# Mutating a minibinder against a DUF2288 protein

The target is a DUF2288 domain-containing protein from Gammaproteobacteria.

Target sequence: MSVLDDPNLDLESRLNGQTGRIGWHELERYYARGVVRQVAKGLDLIAVGKAIIDNDQTQVEAWINNEQLRVPEDDQALAWHERNAELWALVIAPWVLVQEA

Starting binder: SKLEKELKKQLRRYKNFLRKEFKDFDKKESEELIDKFEKEMLKIIDKLDERYKKKPSAAQMFNLTGELIKKTEEFEQKEFLPFIAKQEKKLNQ

Co-folded model of the target and the binder:
């Protein structure tokens, strides 16, 4: 069975709109699909998720422009892969928001 | 453009993921399907780049990757899942 078909890897169902600690190995399929967004330390992960749900474009744009909400670059993803980093994760479909502890 | 560059980076990441996932399948058929996917996504990327030519806002950049994600999911349902089923059947003889 390919990773594309494995329902046990469905992060949205497991987190059910709450934050959770998830290892990078499990997050990699979501990163490959382009749905992972990294939230800077110092931001409230739940508050970022709420702003996205509320379609607060001004706030989201401000975070993106300040690189506080971004796509992780390849070197960051590699570093997380090498140590199987555990990250806080929050699913706001289709997005998976992640934050270092 | 910056938008085109970011979207092509994401496409490359997904292609690399697919090659890893398809490693035990017929290599020629896998590469042909991945190439078909890439050609379709590049057309979409070109259309998005033309629509927002010079300076999409940061929020538009964020949402445009969402459009590519949705098109990828559509291709997964229509093409990749049937291909995987066929390849798994071949492996079981």
């Amino acid at each position: 069975m390919s990773v594309l078909d494995d329902p046990n890897l469905d992060l949205e169902s497991r987190l059910n709109g709450q934050t959770g600690r998830i290892g990078w190995h499990e997050l990699e399929r979501y990163y490959a699909r382009g749905v992972v967004r990294q939230v800077a330390k110092g931001l409230d992960l739940i508050a970022v998720g709420k702003a996205i749900i509320d379609n607060d474009q001004t706030q989201v744009e401000a975070w993106i422009n300040n690189e506080q909400l971004r796509v992780p670059e390849d070197d960051q993803a590699l570093a997380w892969h090498e140590r199987n980093a555990e990250l806080w994760a929050l699913v706001i479909a289709p997005w998976v928001l992640v934050q270092e502890a | 453009s910056k938008l085109e560059k970011e979207l092509k980076k994401q496409l490359r990441r997904y292609k690399n993921f697919l090659r890893k996932e398809f490693k035990d399948f017929d290599k020629k058929e896998s590469e042909e399907l991945i190439d078909k996917f890439e050609k379709e996504m590049l057309k979409i990327i070109d259309k998005l780049d033309e629509r927002y030519k010079k300076k999409p806002s940061a929020a538009q950049m964020f949402n445009l990757t969402g459009e590519l994600i949705k098109k990828t999911e559509e291709f997964e349902q229509k093409e990749f899942l049937p291909f995987i089923a066929k390849q798994e059947k071949k492996l079981n003889q």

Every structure and outcome here is a computer prediction, and none has been checked by experiment.

## Around target Y31 to G34

Q: How does the binder fare with R13F+I69V+E76N+I84L?

A: It ranks far lower, with no reliable placement on the target. In helix 1, R13 loses the group that hydrogen-bonds to target Y31 and pairs with target D74. In helix 3, neutral asparagine cannot keep E76's salt bridge to target R33. Either loss could matter, as could the two changes to nonpolar residues.

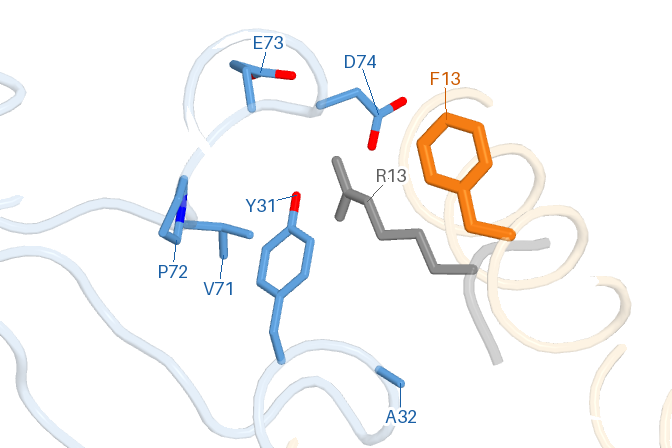
R13F overlaid on the earlier pose near target Y31 and D74, with the old side chain gray, the new one orange and target residues blue. The close-ups each come from a single predicted structure, whose polar contacts are dashed; some don't hold up in repeat predictions, and the text doesn't count them.

Q: What about Q10V+R12K+A58V?

A: Predicted binding is much weaker, and the pose is uncertain. Valine cannot supply Q10's hydrogen bond to the backbone of target A32. R12K keeps the charge that pairs with target D74, while A58V puts a branched side chain beside target I64.

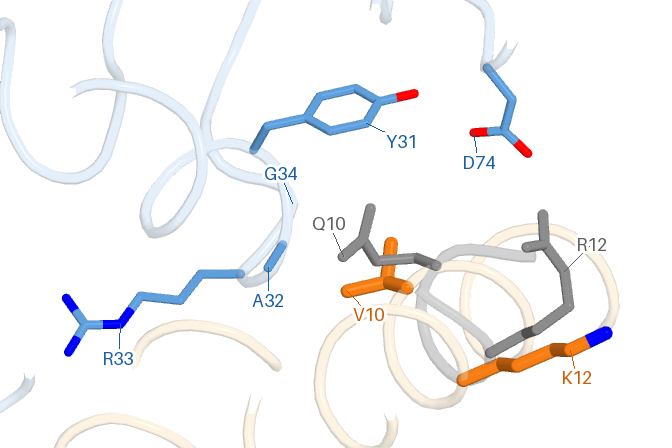
Q10V and R12K near target A32, G34 and D74.

## Both ends of helix 3

Q: Where does R13A+A58W+E88D rank?

A: Far lower, without a trustworthy pose. Alanine strips away R13's polar contacts, and tryptophan may crowd target I64 at the start of helix 3. At the other end, E88 only grazes target M1 before the mutation.

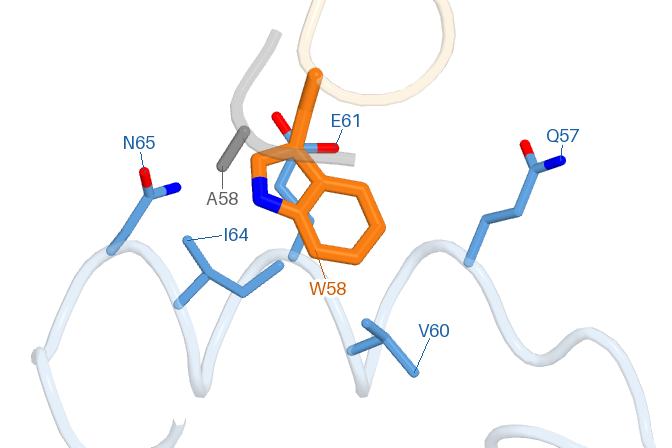
A58W overlaid on the earlier pose near target E61, I64 and N65.

Q: What does Q10Y+A59N+E88W do?

A: It makes a much poorer predicted binder, which cannot be docked with confidence. Q10 beside target G34 and A59 against target E61 both grow, so crowding is one possible cause.

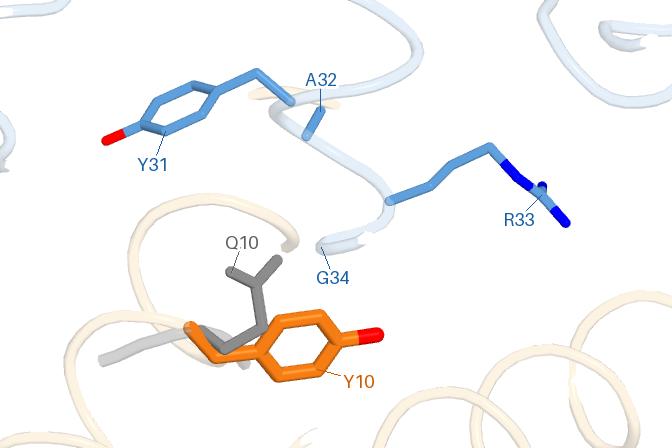
Q10Y near target Y31, A32, R33 and G34.

Q: And I44E+A58K+M61E+E73Q?

A: This mutant ranks higher and becomes the running best. K58 retains the contact with target I64, leans on target E61 and hydrogen-bonds to it through the backbone, as A59 now does too. Lysine's flexible stem and positive tip plausibly suit these greasy and acidic neighbours. Binder Q73 brushes target P94, while binder positions 44 and 61 make no lasting contact. The credit cannot be divided.

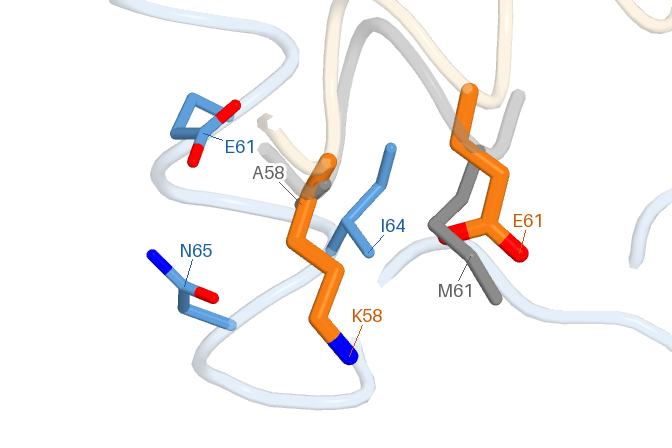
A58K and M61E near target E61, I64 and N65.

Q: How does R13K+F25L+E88K compare?

A: It is predicted to bind more tightly and takes over as the running best. K13 gives up the salt bridge to target D74, but hydrogen-bonds to the backbone of target Y31 and lies along A32 and G34. E88K turns a likely repulsion from target D5 into a salt bridge. L25, in a loop, stays clear of the target.

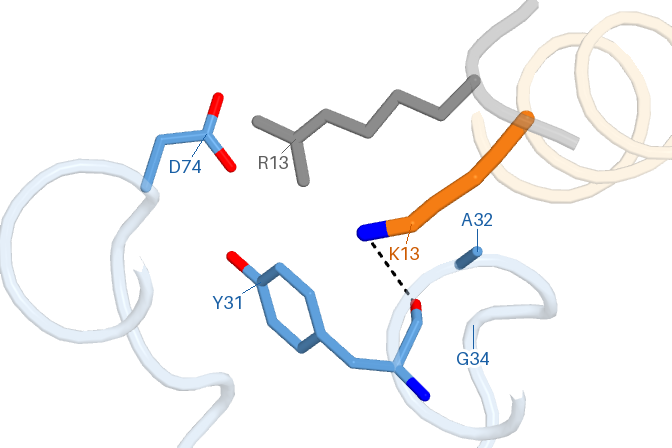
R13K near target Y31, A32, G34 and D74.

## The patch around target I64 and W95

Q: What happens with K55N+K58I+F62N?

A: The mutant ranks far lower and has no dependable pose. F62, on helix 3, nestles among target R37, I52, I64, L69 and W95, and a small polar asparagine probably cannot fill that largely greasy space. K58I also removes a positive charge near target E61.

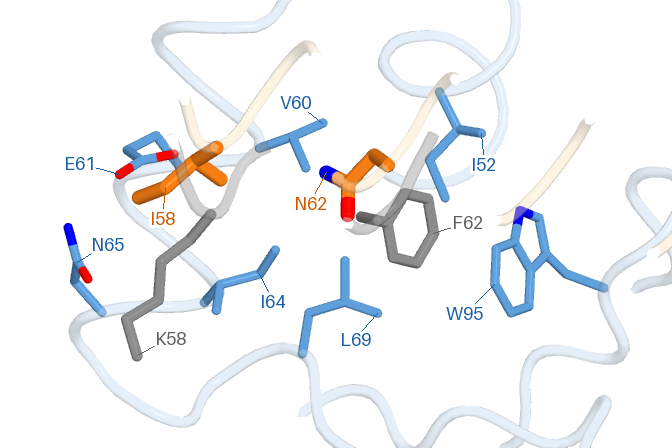
F62N and K58I overlaid on the earlier pose near target E61, I64 and W95.

Q: What if the combination is K58S+A59V+F62N?

A: Predicted binding is again much weaker, with the placement unresolved. The shared F62N is a natural suspect. However, both mutants also lose K58, and this one enlarges A59 against target Q57, V60 and E61.

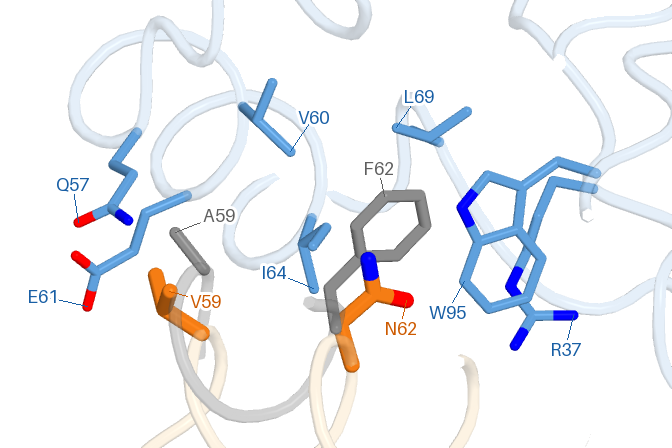
F62N and A59V near target Q57, V60, I64 and W95.

Q: How does F17L+F62L+E76K do?

A: It is a much poorer predicted binder, lacking a credible pose. Leucine stays nonpolar but offers less surface than F62, or than F17, which rests against target V3, L4 and R33. E76K sets a positive charge where an acid pairs with target R33.

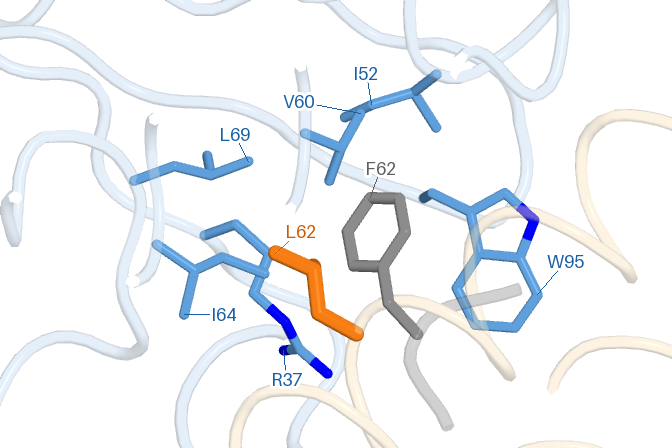
F62L near target I52, I64, L69 and W95.

Q: Where does Q10E+F17M+N63F land?

A: It ranks lower. F63 touches target I52, N55, Q57 and V60 but forfeits N63's hydrogen bond to N55. E10 loses the hydrogen bond to target R33's backbone, perhaps because glutamate has no donor. M17 keeps only target V3, and Y14 also leaves R33. The added nonpolar contact seems not to repay these losses.

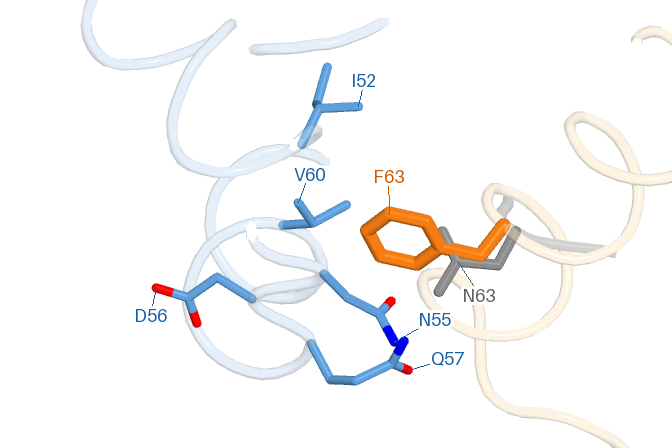
N63F near target I52, N55, Q57 and V60.

Q: What comes of K13I+F62W+E76D?

A: Much weaker predicted binding. I13 still touches target A32 but cannot hydrogen-bond to Y31. W62 stays in the patch yet loses target I52, and D76 keeps the R33 salt bridge while losing target L4. K58's backbone bond to target E61 also disappears, hinting that helix 3 sits differently.

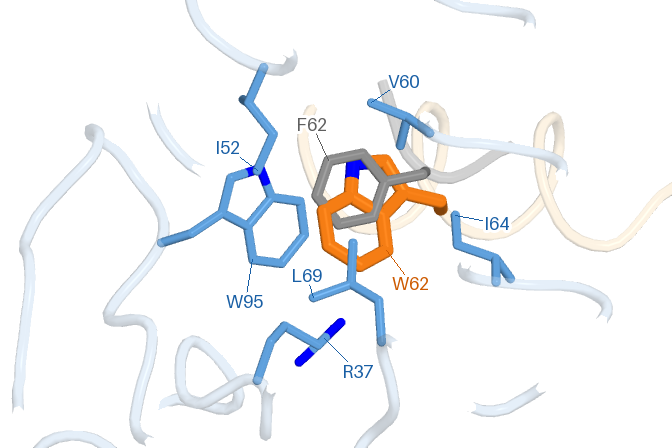
F62W near target R37, I52, I64 and W95.

## Target P94, R33 and Q57

Q: What is the effect of K36F+G66D+K70L?

A: The mutant ranks far lower, and its pose is unreliable. G66 skims target P94 and W95, so aspartate may force bulk and charge into a narrow gap. K70L alters a contact with target P94, whereas K36, on helix 2, has none to lose.

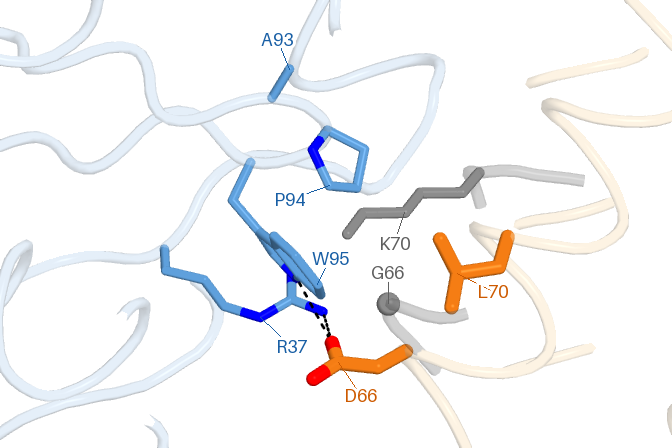
G66D and K70L near target P94 and W95.

Q: How about Y14F+Q73K+E76V?

A: It is predicted to bind far more weakly, with no convincing placement. All of these positions border target R33. Valine removes E76's salt bridge, K73 brings a like charge nearby and F14 drops a hydroxyl, so the arginine probably finds its surroundings less welcoming.

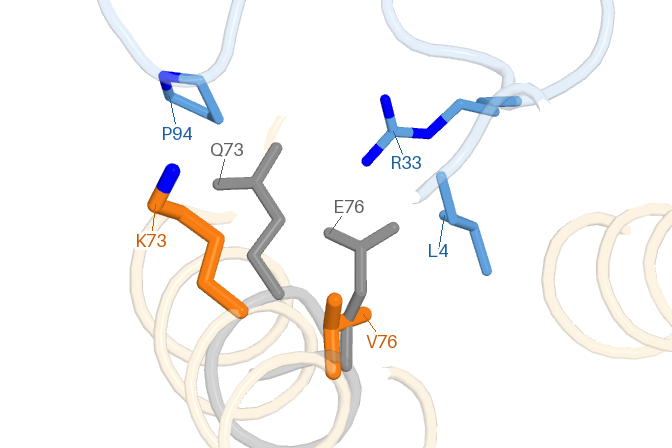
Q73K and E76V overlaid on the earlier pose near target L4, R33 and P94.

Q: What does E21Y+S57Q+A59K bring?

A: A much poorer predicted binder, despite new hydrogen bonds from K59 to target Q57 and from Y21 to the backbone of target L4. Binder Q57, in a loop, drifts out of contact. E21's bond to target S2 goes, along with K58's backbone bond to target E61 and F17's contact with R33. The larger residues may unseat the helices.

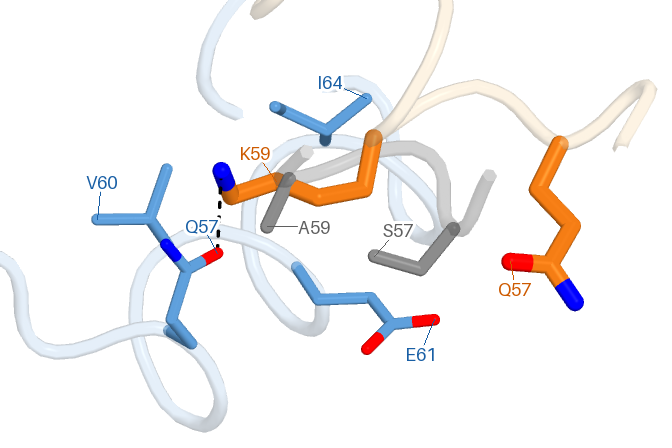
A59K and S57Q near target Q57, V60 and E61.

Q: How does F17K+F62P+I69V rank?

A: Far lower, with no pose to rely on. Proline removes F62's ring and probably distorts helix 3. K17 puts a positive charge by target R33, and V69 offers less to target V35, P94 and W95.

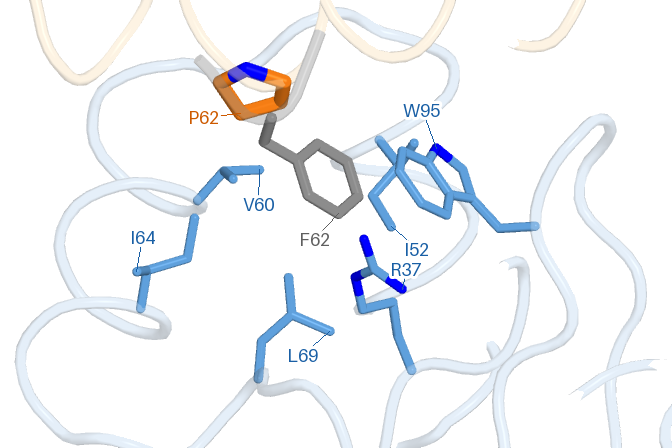
F62P overlaid on the earlier pose near target I52, I64 and W95.

## The rim of the interface

Q: What follows from K39E+T72E+K78N?

A: The mutant ranks higher and is the new running best. None of the original residues holds a lasting target contact, and afterward E72 only brushes target R33, where an acid may help. K13 gains a salt bridge to target D74, while F17 slips off R33. These shifts do not clearly explain the gain.

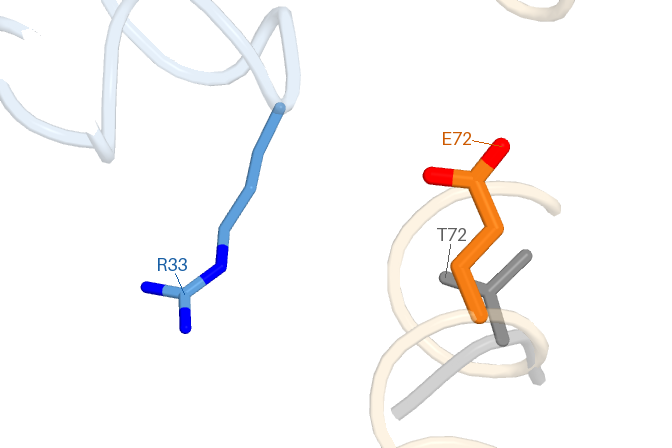
T72E near target R33.

Q: And what about E4L+E6V+K20N?

A: Predicted binding is tighter, so this becomes the running best. These helix 1 positions have no persistent target contact before or after. Q10 moves its hydrogen bond from target A32's backbone to R33's, F17 returns to R33, and K13 trades target D74 for G34. Any benefit appears indirect.

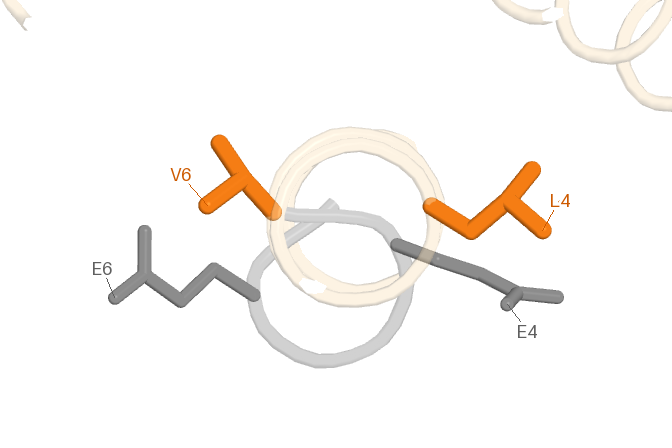
E4L and E6V, with no target residue close enough to be drawn.

## The central contacts of helices 1 and 3

Q: How does K58P+I69A+K70M+Q73N fare?

A: It is a far poorer predicted binder. P58 still touches target E61 and I64, but proline has no backbone NH, and the hydrogen bond goes. A69 reaches only target P94, abandoning V35 and W95. M70 keeps the P94 contact and N73 merely grazes target R33, so positions 58 and 69 look the likelier causes.

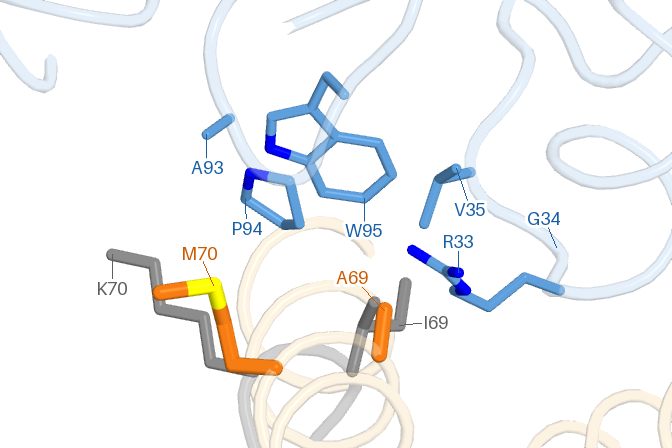
I69A and K70M near target V35, P94 and W95.

Q: What is the outcome of Y14D+F17W+F62Y?

A: It ranks far lower. D14 and E72 gain salt bridges to target R33, but Q10 loses its bond to that residue's backbone. W17 shifts from target R29 and A32 toward V3 and L4. Y62 touches target R37 and loses I52, perhaps because its hydroxyl suits the greasy patch poorly.

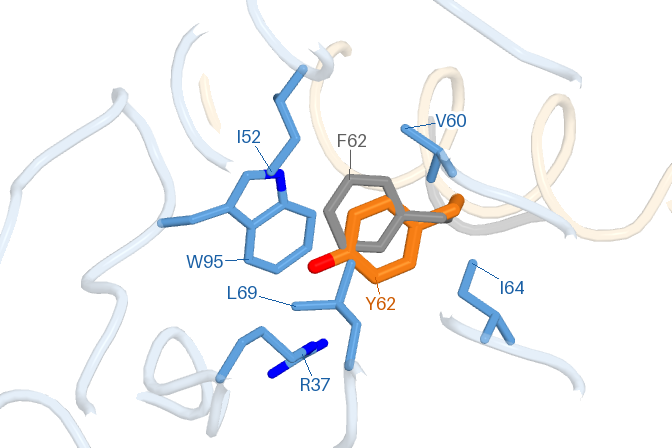
F62Y near target R37, I52, I64 and W95.

## What this target wants

The overall best is the mutant that adds E4L+E6V+K20N to the earlier I44E+A58K+M61E+E73Q, R13K+F25L+E88K and K39E+T72E+K78N. It ranks far higher than the start, with a confidently predicted interface.

Final binder: SKLLKVLKKQLRKYKNFLRNEFKDLDKKESEELIDKFEEEMLKEIDKLDERYKKKPSKAQEFNLTGELIKKEQEFEQNEFLPFIAKQKKKLNQ

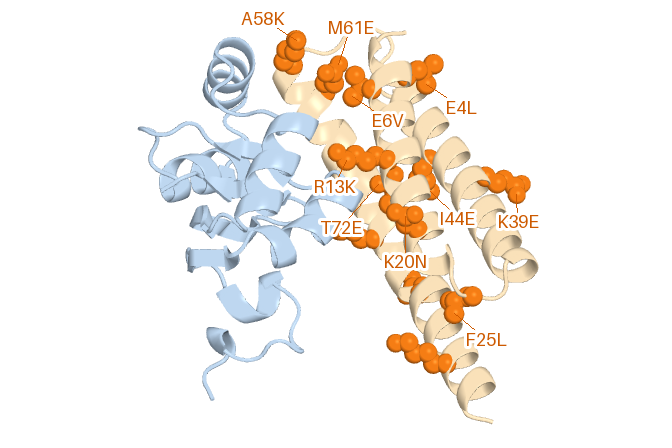
The final complex, with the target pale blue, the binder pale orange and side chains that differ from the start as orange spheres.

Mutations always come in groups, so each preference is an inference. On helix 1, the predictions favor hydrogen-bond donors, Q10 and K13, for the backbone of target Y31 to R33, with aromatic Y14 and F17 against R33.

On helix 3, they favor F62 among target I52, I64, L69 and W95; every mutant that replaces it ranks far lower. They also favor long, positive K58 and small A59 by target E61, polar N63 for target N55, and acidic E76 for target R33. T65, I69 and K70 cover the surface around target P94 and W95, where G66 leaves room.

The predictions argue against proline at 58 or 62, bulk at 59 or 66, shrinking I69, and new positive charge beside target R33. Extra hydrogen bonds or salt bridges do not appear to compensate for disturbing these central contacts.